Researcher: A phenylalanine juts from a helix at one edge of this site, near a loop carrying a serine and an isoleucine. The target is an archaeal two-component system chemotaxis family CheB-CheR fusion protein, possibly just one domain of it.

Its sequence: MPQTEARKTLKDAPVMWRRINSIGAILDCNSTYAANLGYSKSEILGKTIFEHVPKEEWQDMNNSLKTWFETGKVTDRKIIFKRQDGSTFPGLLHATSLYDENKNLLGSNTVIFDLTQMTDEKIKEYEQFFKDANNRLDEIKEKEYNELDEESKSEYDGLKDMFKMLSTIDLKKI

The starting minibinder, 66 residues in two helices: GITLEELARELGKRFQKELKKLREEAEELGKDKEEAKKIIVKEYMKLKDEALEELFEFEEEEEEEQ

This is the structural model for those sequences.
């Protein structure tokens, strides 16, 4: 199945990205996600999002999933993550939903900022990335959008909203 | 045998069918929309936990075999 321009943008992103199904199993991720956690991609696929959260923080991740299911998105959600080497970091989650043509919830795309890496240089890099990504998605032609299947439209719409929001917030205040 | 990634995808498909049935049942009963939403969210959390338990059990069995 062809990937949307929105999903392709996430594969090369300087921010952590993962795609999960509706039960929280990881179906895809970018190299930023894998490297930051200290795993190869093959060590991540099929694992649950709980594998990278300390057990004492699992309730927070469950609450994040509940919010996601209730509202179709998660914004500014702080979750403690655990790397392969046992170190932890606070991650800031933004998640969207994707749906099939019958409105069945298929999963989410999640962007995560590692808050220990929010130097002035990284913030400028993230701000430029989301600005460029938002502009790129704004340039889609109506014909191209209308040719997408319903799942791809829902993914495109959700990521477009997320990129727009992330391009306008003040990342220095996070 | 199947891989963990294949099991995760199959559990996701089964879960999709279960969610669809929950939504249809709520519509048939004509429940107040806010009450139906609360019930569906509660059942989502329960069914999601059951599916995650299957993944954890599968992963444990693979580790014991290696």
């Amino acid at each position: 199945m062809p990937q949307t321009e929105a999903r392709k943008t996430l594969k090369d992103a300087p921010v952590m990205w993962r795609r999960i199904n509706s039960i929280g199993a990881i179906l895809d991720c970018n190299s930023t996600y894998a490297a930051n956690l200290g795993y190869s991609k093959s060590e991540i696929l099929g694992k649950t999002i709980f594998e990278h959260v300390p057990k004492e923080e699992w309730q927070d991740m469950n609450n994040s999933l509940k919010t996601w299911f209730e509202t179709g998105k998660v914004t500014d959600r702080k979750i403690i993550f655990k790397r392969q080497d046992g170190s932890t970091f606070p991650g800031l989650l933004h998640a969207t939903s994707l749906y099939d043509e019958n409105k069945n919830l298929l999963g989410s795309n999640t962007v995560i900022f590692d808050l220990t890496q929010m130097t002035d240089e990284k913030i400028k890099e993230y701000e430029q990335f989301f600005k460029d990504a938002n502009n790129r998605l704004d340039e889609i032609k109506e014909k191209e959008y209308n040719e997408l299947d319903e799942e791809s439209k829902s993914e495109y719409d959700g990521l477009k909203d997320m990129f727009k929001m992330l391009s306008t917030i003040d990342l220095k205040k996070i | 045998g199947i891989t963990l990634e294949e099991l995760a995808r199959e559990l996701g498909k089964r879960f999709q069918k279960e969610l669809k049935k929950l939504r249809e049942e709520a519509e048939e009963l004509g429940k107040d929309k806010e009450e139906a939403k609360k019930i569906i969210v509660k059942e989502y959390m329960k069914l999601k936990d059951e599916a995650l338990e299957e993944l954890f059990e599968f992963e444990e069995e693979e580790e014991e075999e290696q």

Modeller: Every structure and binding effect here is computed, a judgement drawn from how a prediction model rates the interface, with nothing measured.

Researcher: What does R9V+K48S do to the binder?

Modeller: R9, on helix 1, lies against target L27 and hydrogen-bonds to its backbone. K48, on helix 2, rests on target I23 and L65 and hydrogen-bonds to N62. Computed binding goes down sharply. The mutant cannot be placed reliably, so lost contacts at either position could be responsible.

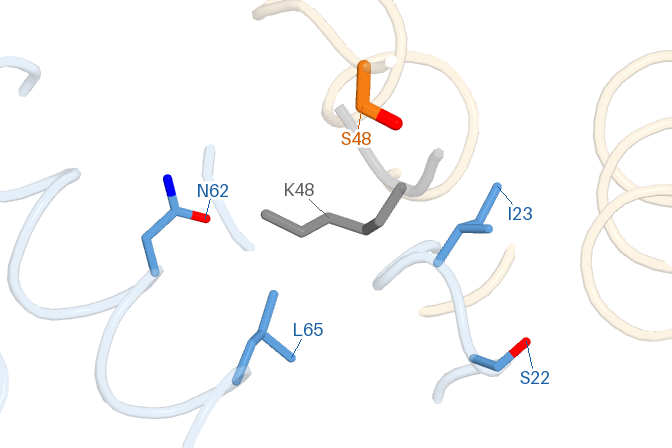
Binder K48S laid onto the earlier pose, old side chain gray and new orange, with target S22, I23, N62 and L65 in blue. In every panel, a dashed line is a polar contact in that particular model; the description keeps to bonds found in a majority of the models.

Researcher: And M45F+E59K, both on helix 2?

Modeller: M45 touches target N62 and K66, while E59 forms a salt bridge with target K47, close to the like-charged E51. The mutant scores below the starting design. F45 meets target L65 and K66, and K59 pairs with target E51, but binder V41 and F56 lose contacts. The helix may sit less snugly.

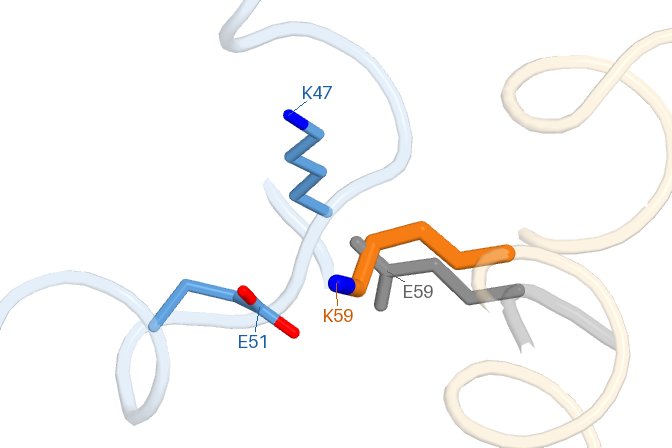
Binder E59K beside target K47 and E51.

Researcher: How about R9I+F15Y?

Modeller: R9 has its bond to target L27, and F15, further along helix 1, covers target S22 and I23. There is a large predicted loss. Both replacements keep those neighbours, but the hydrogen bond goes and binder A8 leaves target G46. Such modest changes hardly explain the size of the drop.

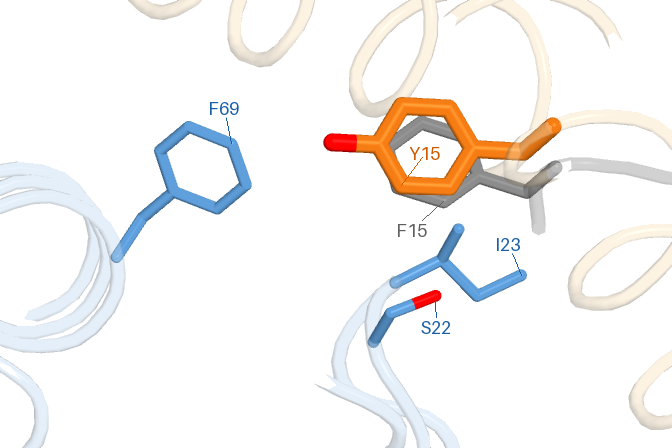
Binder F15Y with target S22, I23 and F69.

Researcher: What happens with R9Q+G12D?

Modeller: The same arginine changes, along with G12 on helix 1, which only grazes target N21, S22 and I23. Computed binding goes up, and this mutant becomes the incumbent, the design that later ones build on and are compared with. D12 nestles against target N21 and hydrogen-bonds to both the backbone and side chain of S22. Q9 makes little contact, so the aspartate is the likelier contributor, its carboxylate suiting the loop's hydrogen-bond donors.

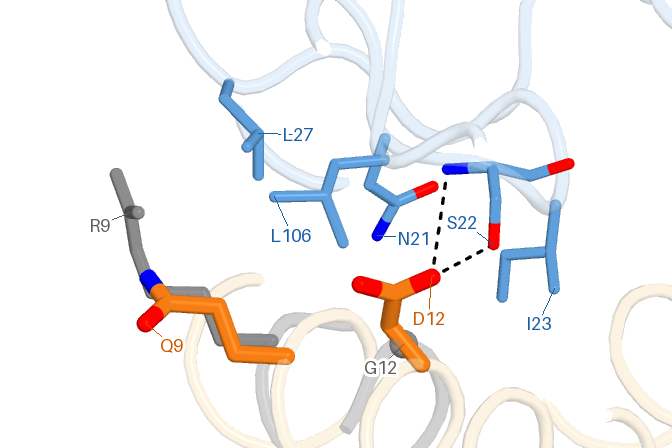
Binder R9Q+G12D with target N21, S22, I23, L27 and L106.

Researcher: From there, E5D+E59R?

Modeller: E5, early in helix 1, leans on target L45, and E59 on target K47. The result is a predicted loss. The shorter D5 scarcely reaches the target, and binder D12 loses its backbone bond to target S22. R59 bridges to target E51 but sits beside the positive K47, perhaps trading one repulsion for another.

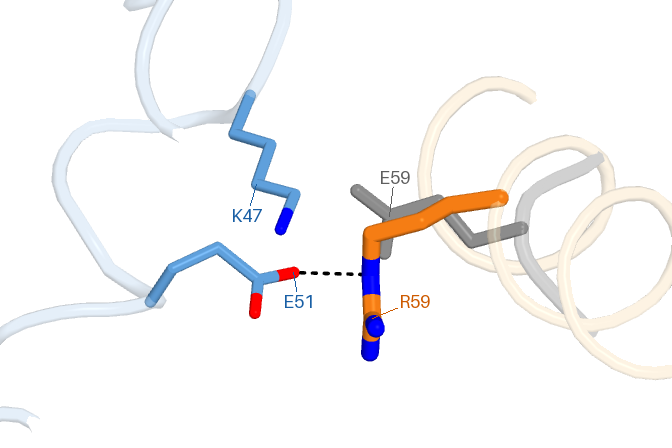
Binder E59R near target K47 and E51.

Researcher: What about A8Q+F15I, both on helix 1?

Modeller: A8 makes a backbone hydrogen bond with target N21, and F15 lies over target S22 and I23. This one scores far below the incumbent. No dependable arrangement emerges. Glutamine may crowd a close approach between the chains, though its effect cannot be separated from the isoleucine's.

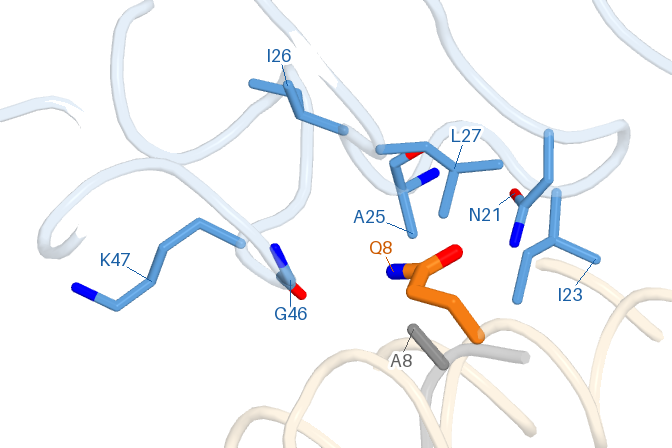
Binder A8Q laid onto the earlier pose, with target N21, A25, I26, L27 and G46.

Researcher: How does D49L+E59H fare?

Modeller: D49, on helix 2, only brushes target N62, while E59 touches target K47 near E51. Computed binding goes down steeply. L49 is just as peripheral and H59 still touches target K47. Removing negative charge may matter, but the contacts leave this unexplained.

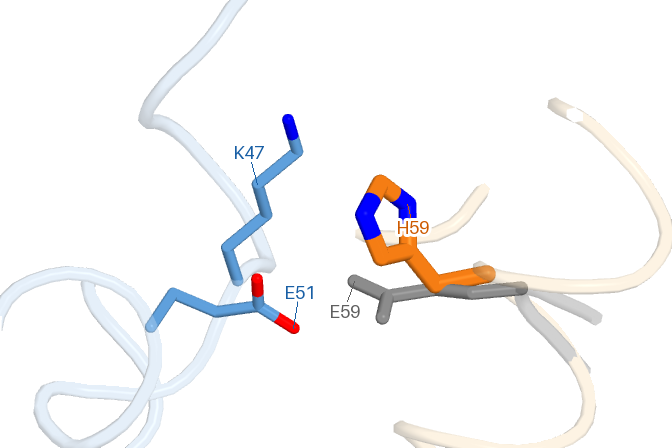
Binder E59H with target K47 and E51.

Researcher: And K48L+L52V?

Modeller: K48 spans target I23, L65 and N62, and L52, a turn further along, sits on target T48 and F50. The predicted loss is large. The binder's placement becomes uncertain. Leucine cannot make lysine's hydrogen bond and valine has less reach than leucine, so this mutant alone leaves both under suspicion.

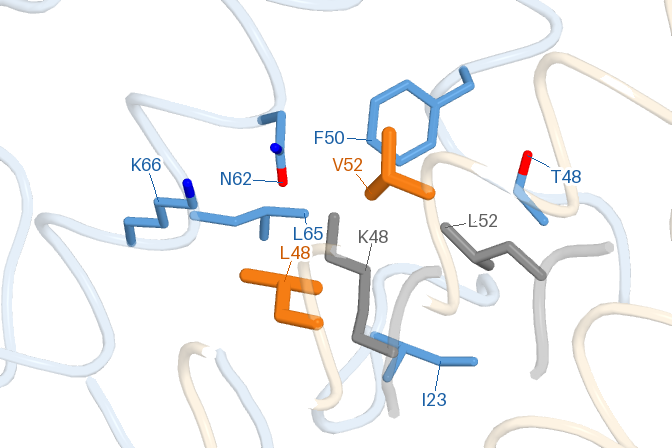
Binder K48L+L52V with target I23, T48, F50, N62 and L65.

Researcher: What comes of E5M+F15V?

Modeller: E5 contacts target L45, and F15 target S22 and I23. The mutant scores above the incumbent and replaces it. M5 spreads across target L27, L45 and G46, V15 keeps target I23, and binder Q9 settles onto target L27. Flexible, nonpolar methionine plausibly suits those leucines better than a carboxylate, although the valine may contribute too.

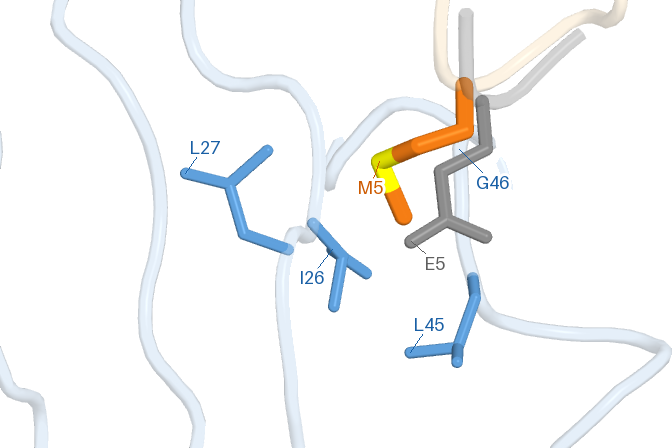
Binder E5M with target I26, L27, L45 and G46.

Researcher: On that background, R23Y+F56V?

Modeller: R23, on helix 1, hydrogen-bonds to target N104, and F56, on helix 2, meets target W58. Computed binding holds about level, so the incumbent stays. Both contacts vanish, but binder L52 gains target I23 and binder E59 regains its salt bridge with target K47. Either the old contacts matter little or the new ones compensate.

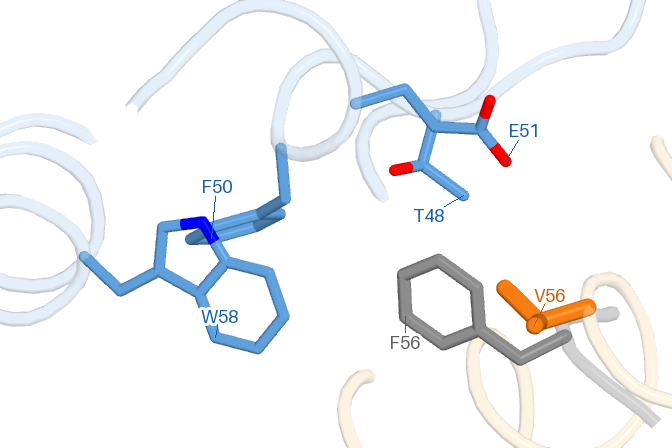
Binder F56V with target T48, F50, E51 and W58.

Researcher: What does K48F+F56Y give?

Modeller: K48 lies on target I23 and L65 while bonding to N62, and F56 touches target W58. It gives a large predicted loss. F48 adds target F50 but gives up the hydrogen bond, and Y56 exchanges target W58 for a bond to T48. A rigid ring may fit poorly at position 48, or the tyrosine may be at fault.

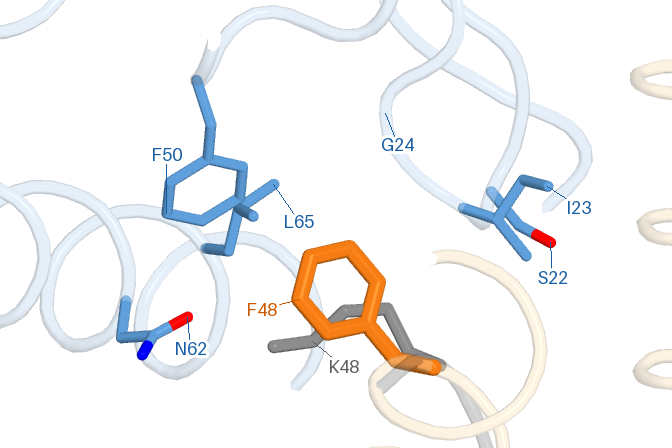
Binder K48F among target I23, F50, N62 and L65.

Researcher: And V41K+K48Q?

Modeller: V41, on helix 2, nestles among target K66, F69 and E70, and K48 has the contacts just described. The mutant scores far below the incumbent. K41 keeps only target E70, Q48 keeps only target I23, and binder D12, I40 and M45 also lose contacts. Polar replacements seem to loosen the fit along the target helix.

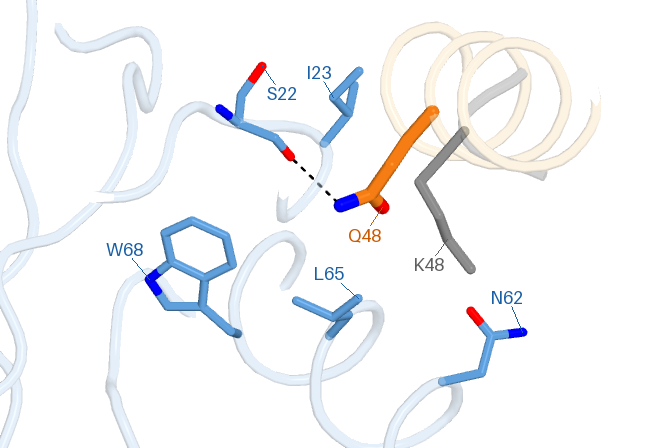
Binder K48Q with target I23, N62, L65 and W68.

Researcher: How about L11M+Y44D?

Modeller: L11, on helix 1, merely skims target I23. Y44, on helix 2, presses against target F69 and hydrogen-bonds to the backbone of S22. Computed binding goes far down, with no trustworthy placement. Aspartate has neither the ring nor the reach to link that helix and loop, making it the likelier cause.

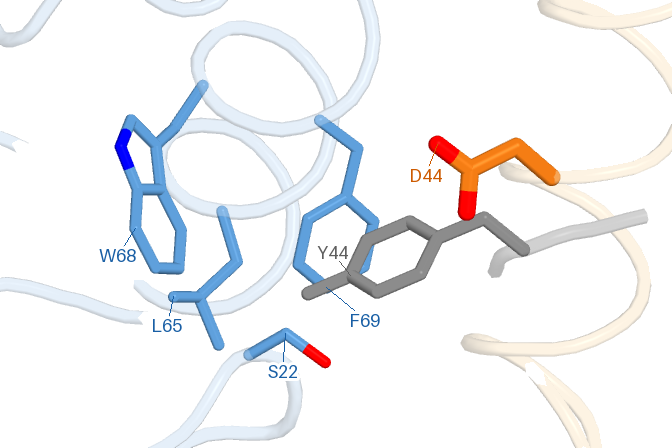
Binder Y44D with target S22, L65, W68 and F69.

Researcher: What of R14E+K48L?

Modeller: R14, on helix 1, has no lasting contact, while K48 engages target I23, L65 and N62. The mutant scores about even with the incumbent and is not kept. E14 stays clear, and L48 retains target I23 and L65 without the hydrogen bond. That suggests lysine's hydrocarbon stem matters more than its charged tip, and points toward L52V in the earlier K48L+L52V loss, though the background differs.

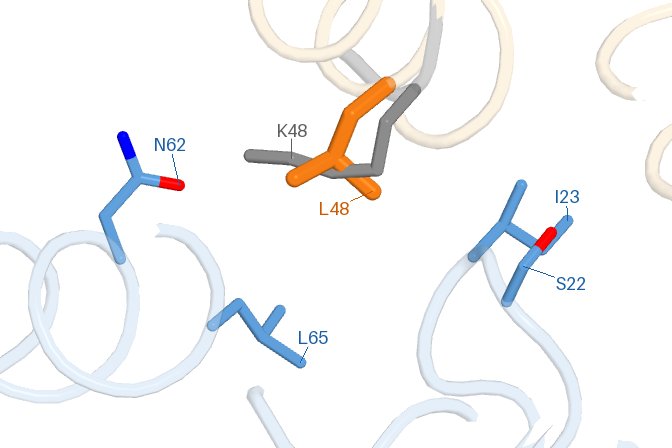
Binder K48L with target S22, I23, N62 and L65.

Researcher: And A8I+K48E?

Modeller: A8 bonds through the backbone with target N21, and K48 crosses target I23 and L65 to N62. A large predicted loss follows. The complex is too uncertain to read contacts from. Branched isoleucine may be too bulky, and glutamate would bring a carboxylate close to nonpolar side chains.

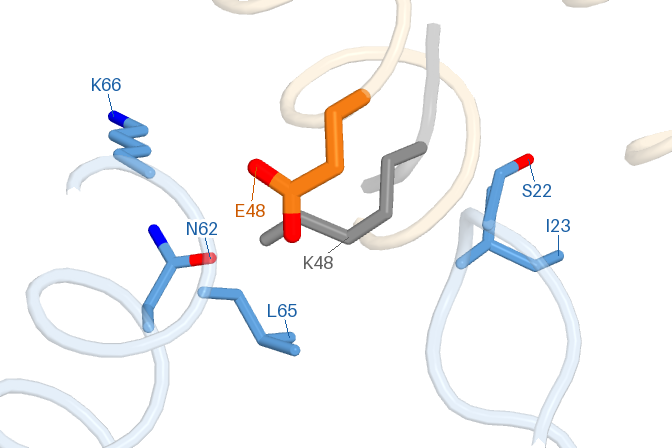
Binder K48E with target I23, N62, L65 and K66.

Researcher: What about K48E+L55F?

Modeller: Alongside the same lysine, this changes L55, which rests on target T48 from helix 2. Computed binding goes down heavily, again without a reliable arrangement. The shared glutamate is a natural suspect, but neither mutant isolates it.

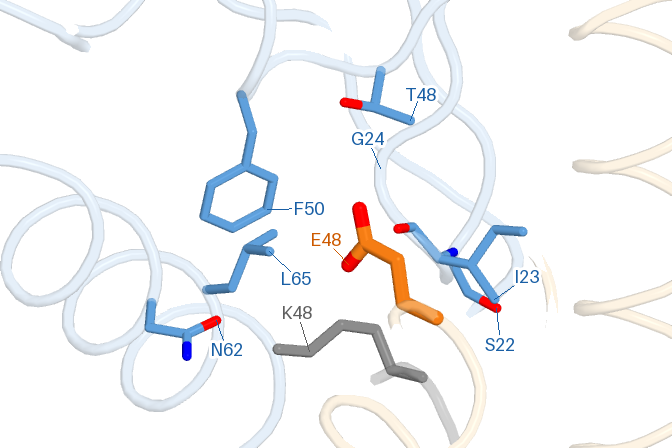
Binder K48E laid onto the earlier pose, with target I23, T48, F50, N62 and L65.

Researcher: How does M5W+A8L compare?

Modeller: M5 covers target L27, L45 and G46, and A8 has its bond with target N21. It scores below the incumbent. W5 keeps the leucines but loses target G46, while L8 meets target A25 and lacks the bond. Binder L11 gains target I23, yet binder L4, Q9 and V15 shed contacts, as though the added bulk shifts helix 1.

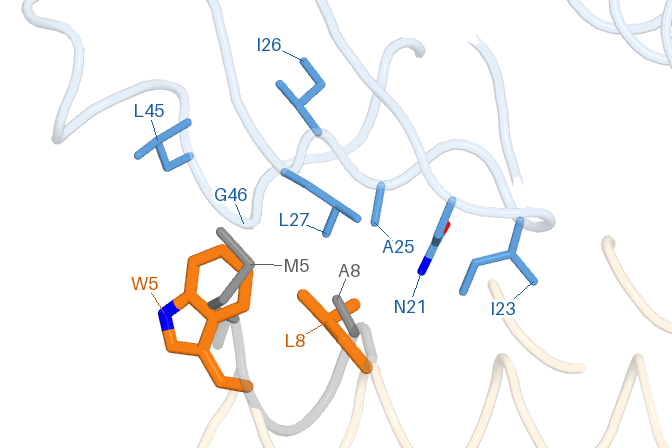
Binder M5W+A8L with target N21, A25, L27, L45 and G46.

Researcher: And K48L+E64A?

Modeller: K48 touches target I23, L65 and N62, whereas E64, near the binder's end, has no stable partner. Computed binding is essentially unchanged, and the incumbent remains. A64 stays away from the target and L48 again holds target I23 and L65, supporting the idea that an aliphatic chain suffices here.

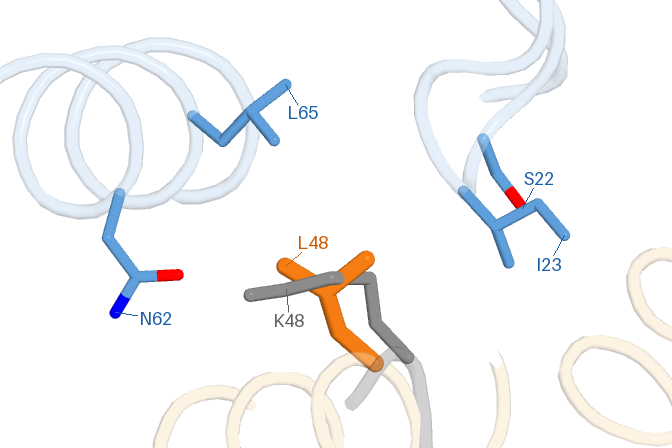
Binder K48L beside target S22, I23, N62 and L65.

Researcher: Which design comes out best overall?

Modeller: The one carrying E5M+R9Q+G12D+F15V, which scores above the start and has a confidently predicted interface.

Its sequence: GITLMELAQELDKRVQKELKKLREEAEELGKDKEEAKKIIVKEYMKLKDEALEELFEFEEEEEEEQ

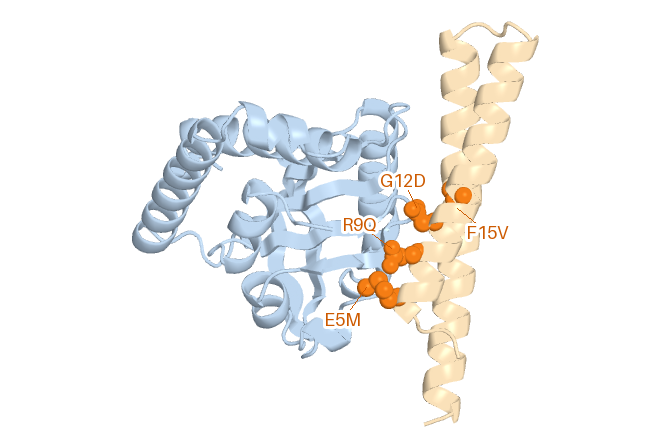
The whole final complex, target pale blue and binder pale orange, with side chains that differ from the start as orange spheres.

Researcher: So what does this target want from a binder?

Modeller: On helix 1, the predictions favor methionine at 5 against target L27 and L45, a small alanine at 8 by target N21, aspartate at 12 bonding to target S22, and valine at 15 on target I23. Glutamine serves at 9. Because the mutations come in pairs, these individual preferences are inferences.

On helix 2, they favor keeping V41 and Y44 around target F69, with the tyrosine also bonding to the target loop, and leucines at 52 and 55 over target T48. Position 48 takes lysine or leucine, either offering an aliphatic surface to target I23 and L65. Binder positions 14, 23 and 64 look tolerant, and 56 accepts valine.

The predictions argue against bulk at 8, aspartate at 44, lysine at 41, a shorter side chain at 52, and serine, glutamine, glutamate or phenylalanine at 48. They also favor leaving glutamate at 59 near target K47, since every mutant replacing it shows a predicted loss, even those that form a new salt bridge.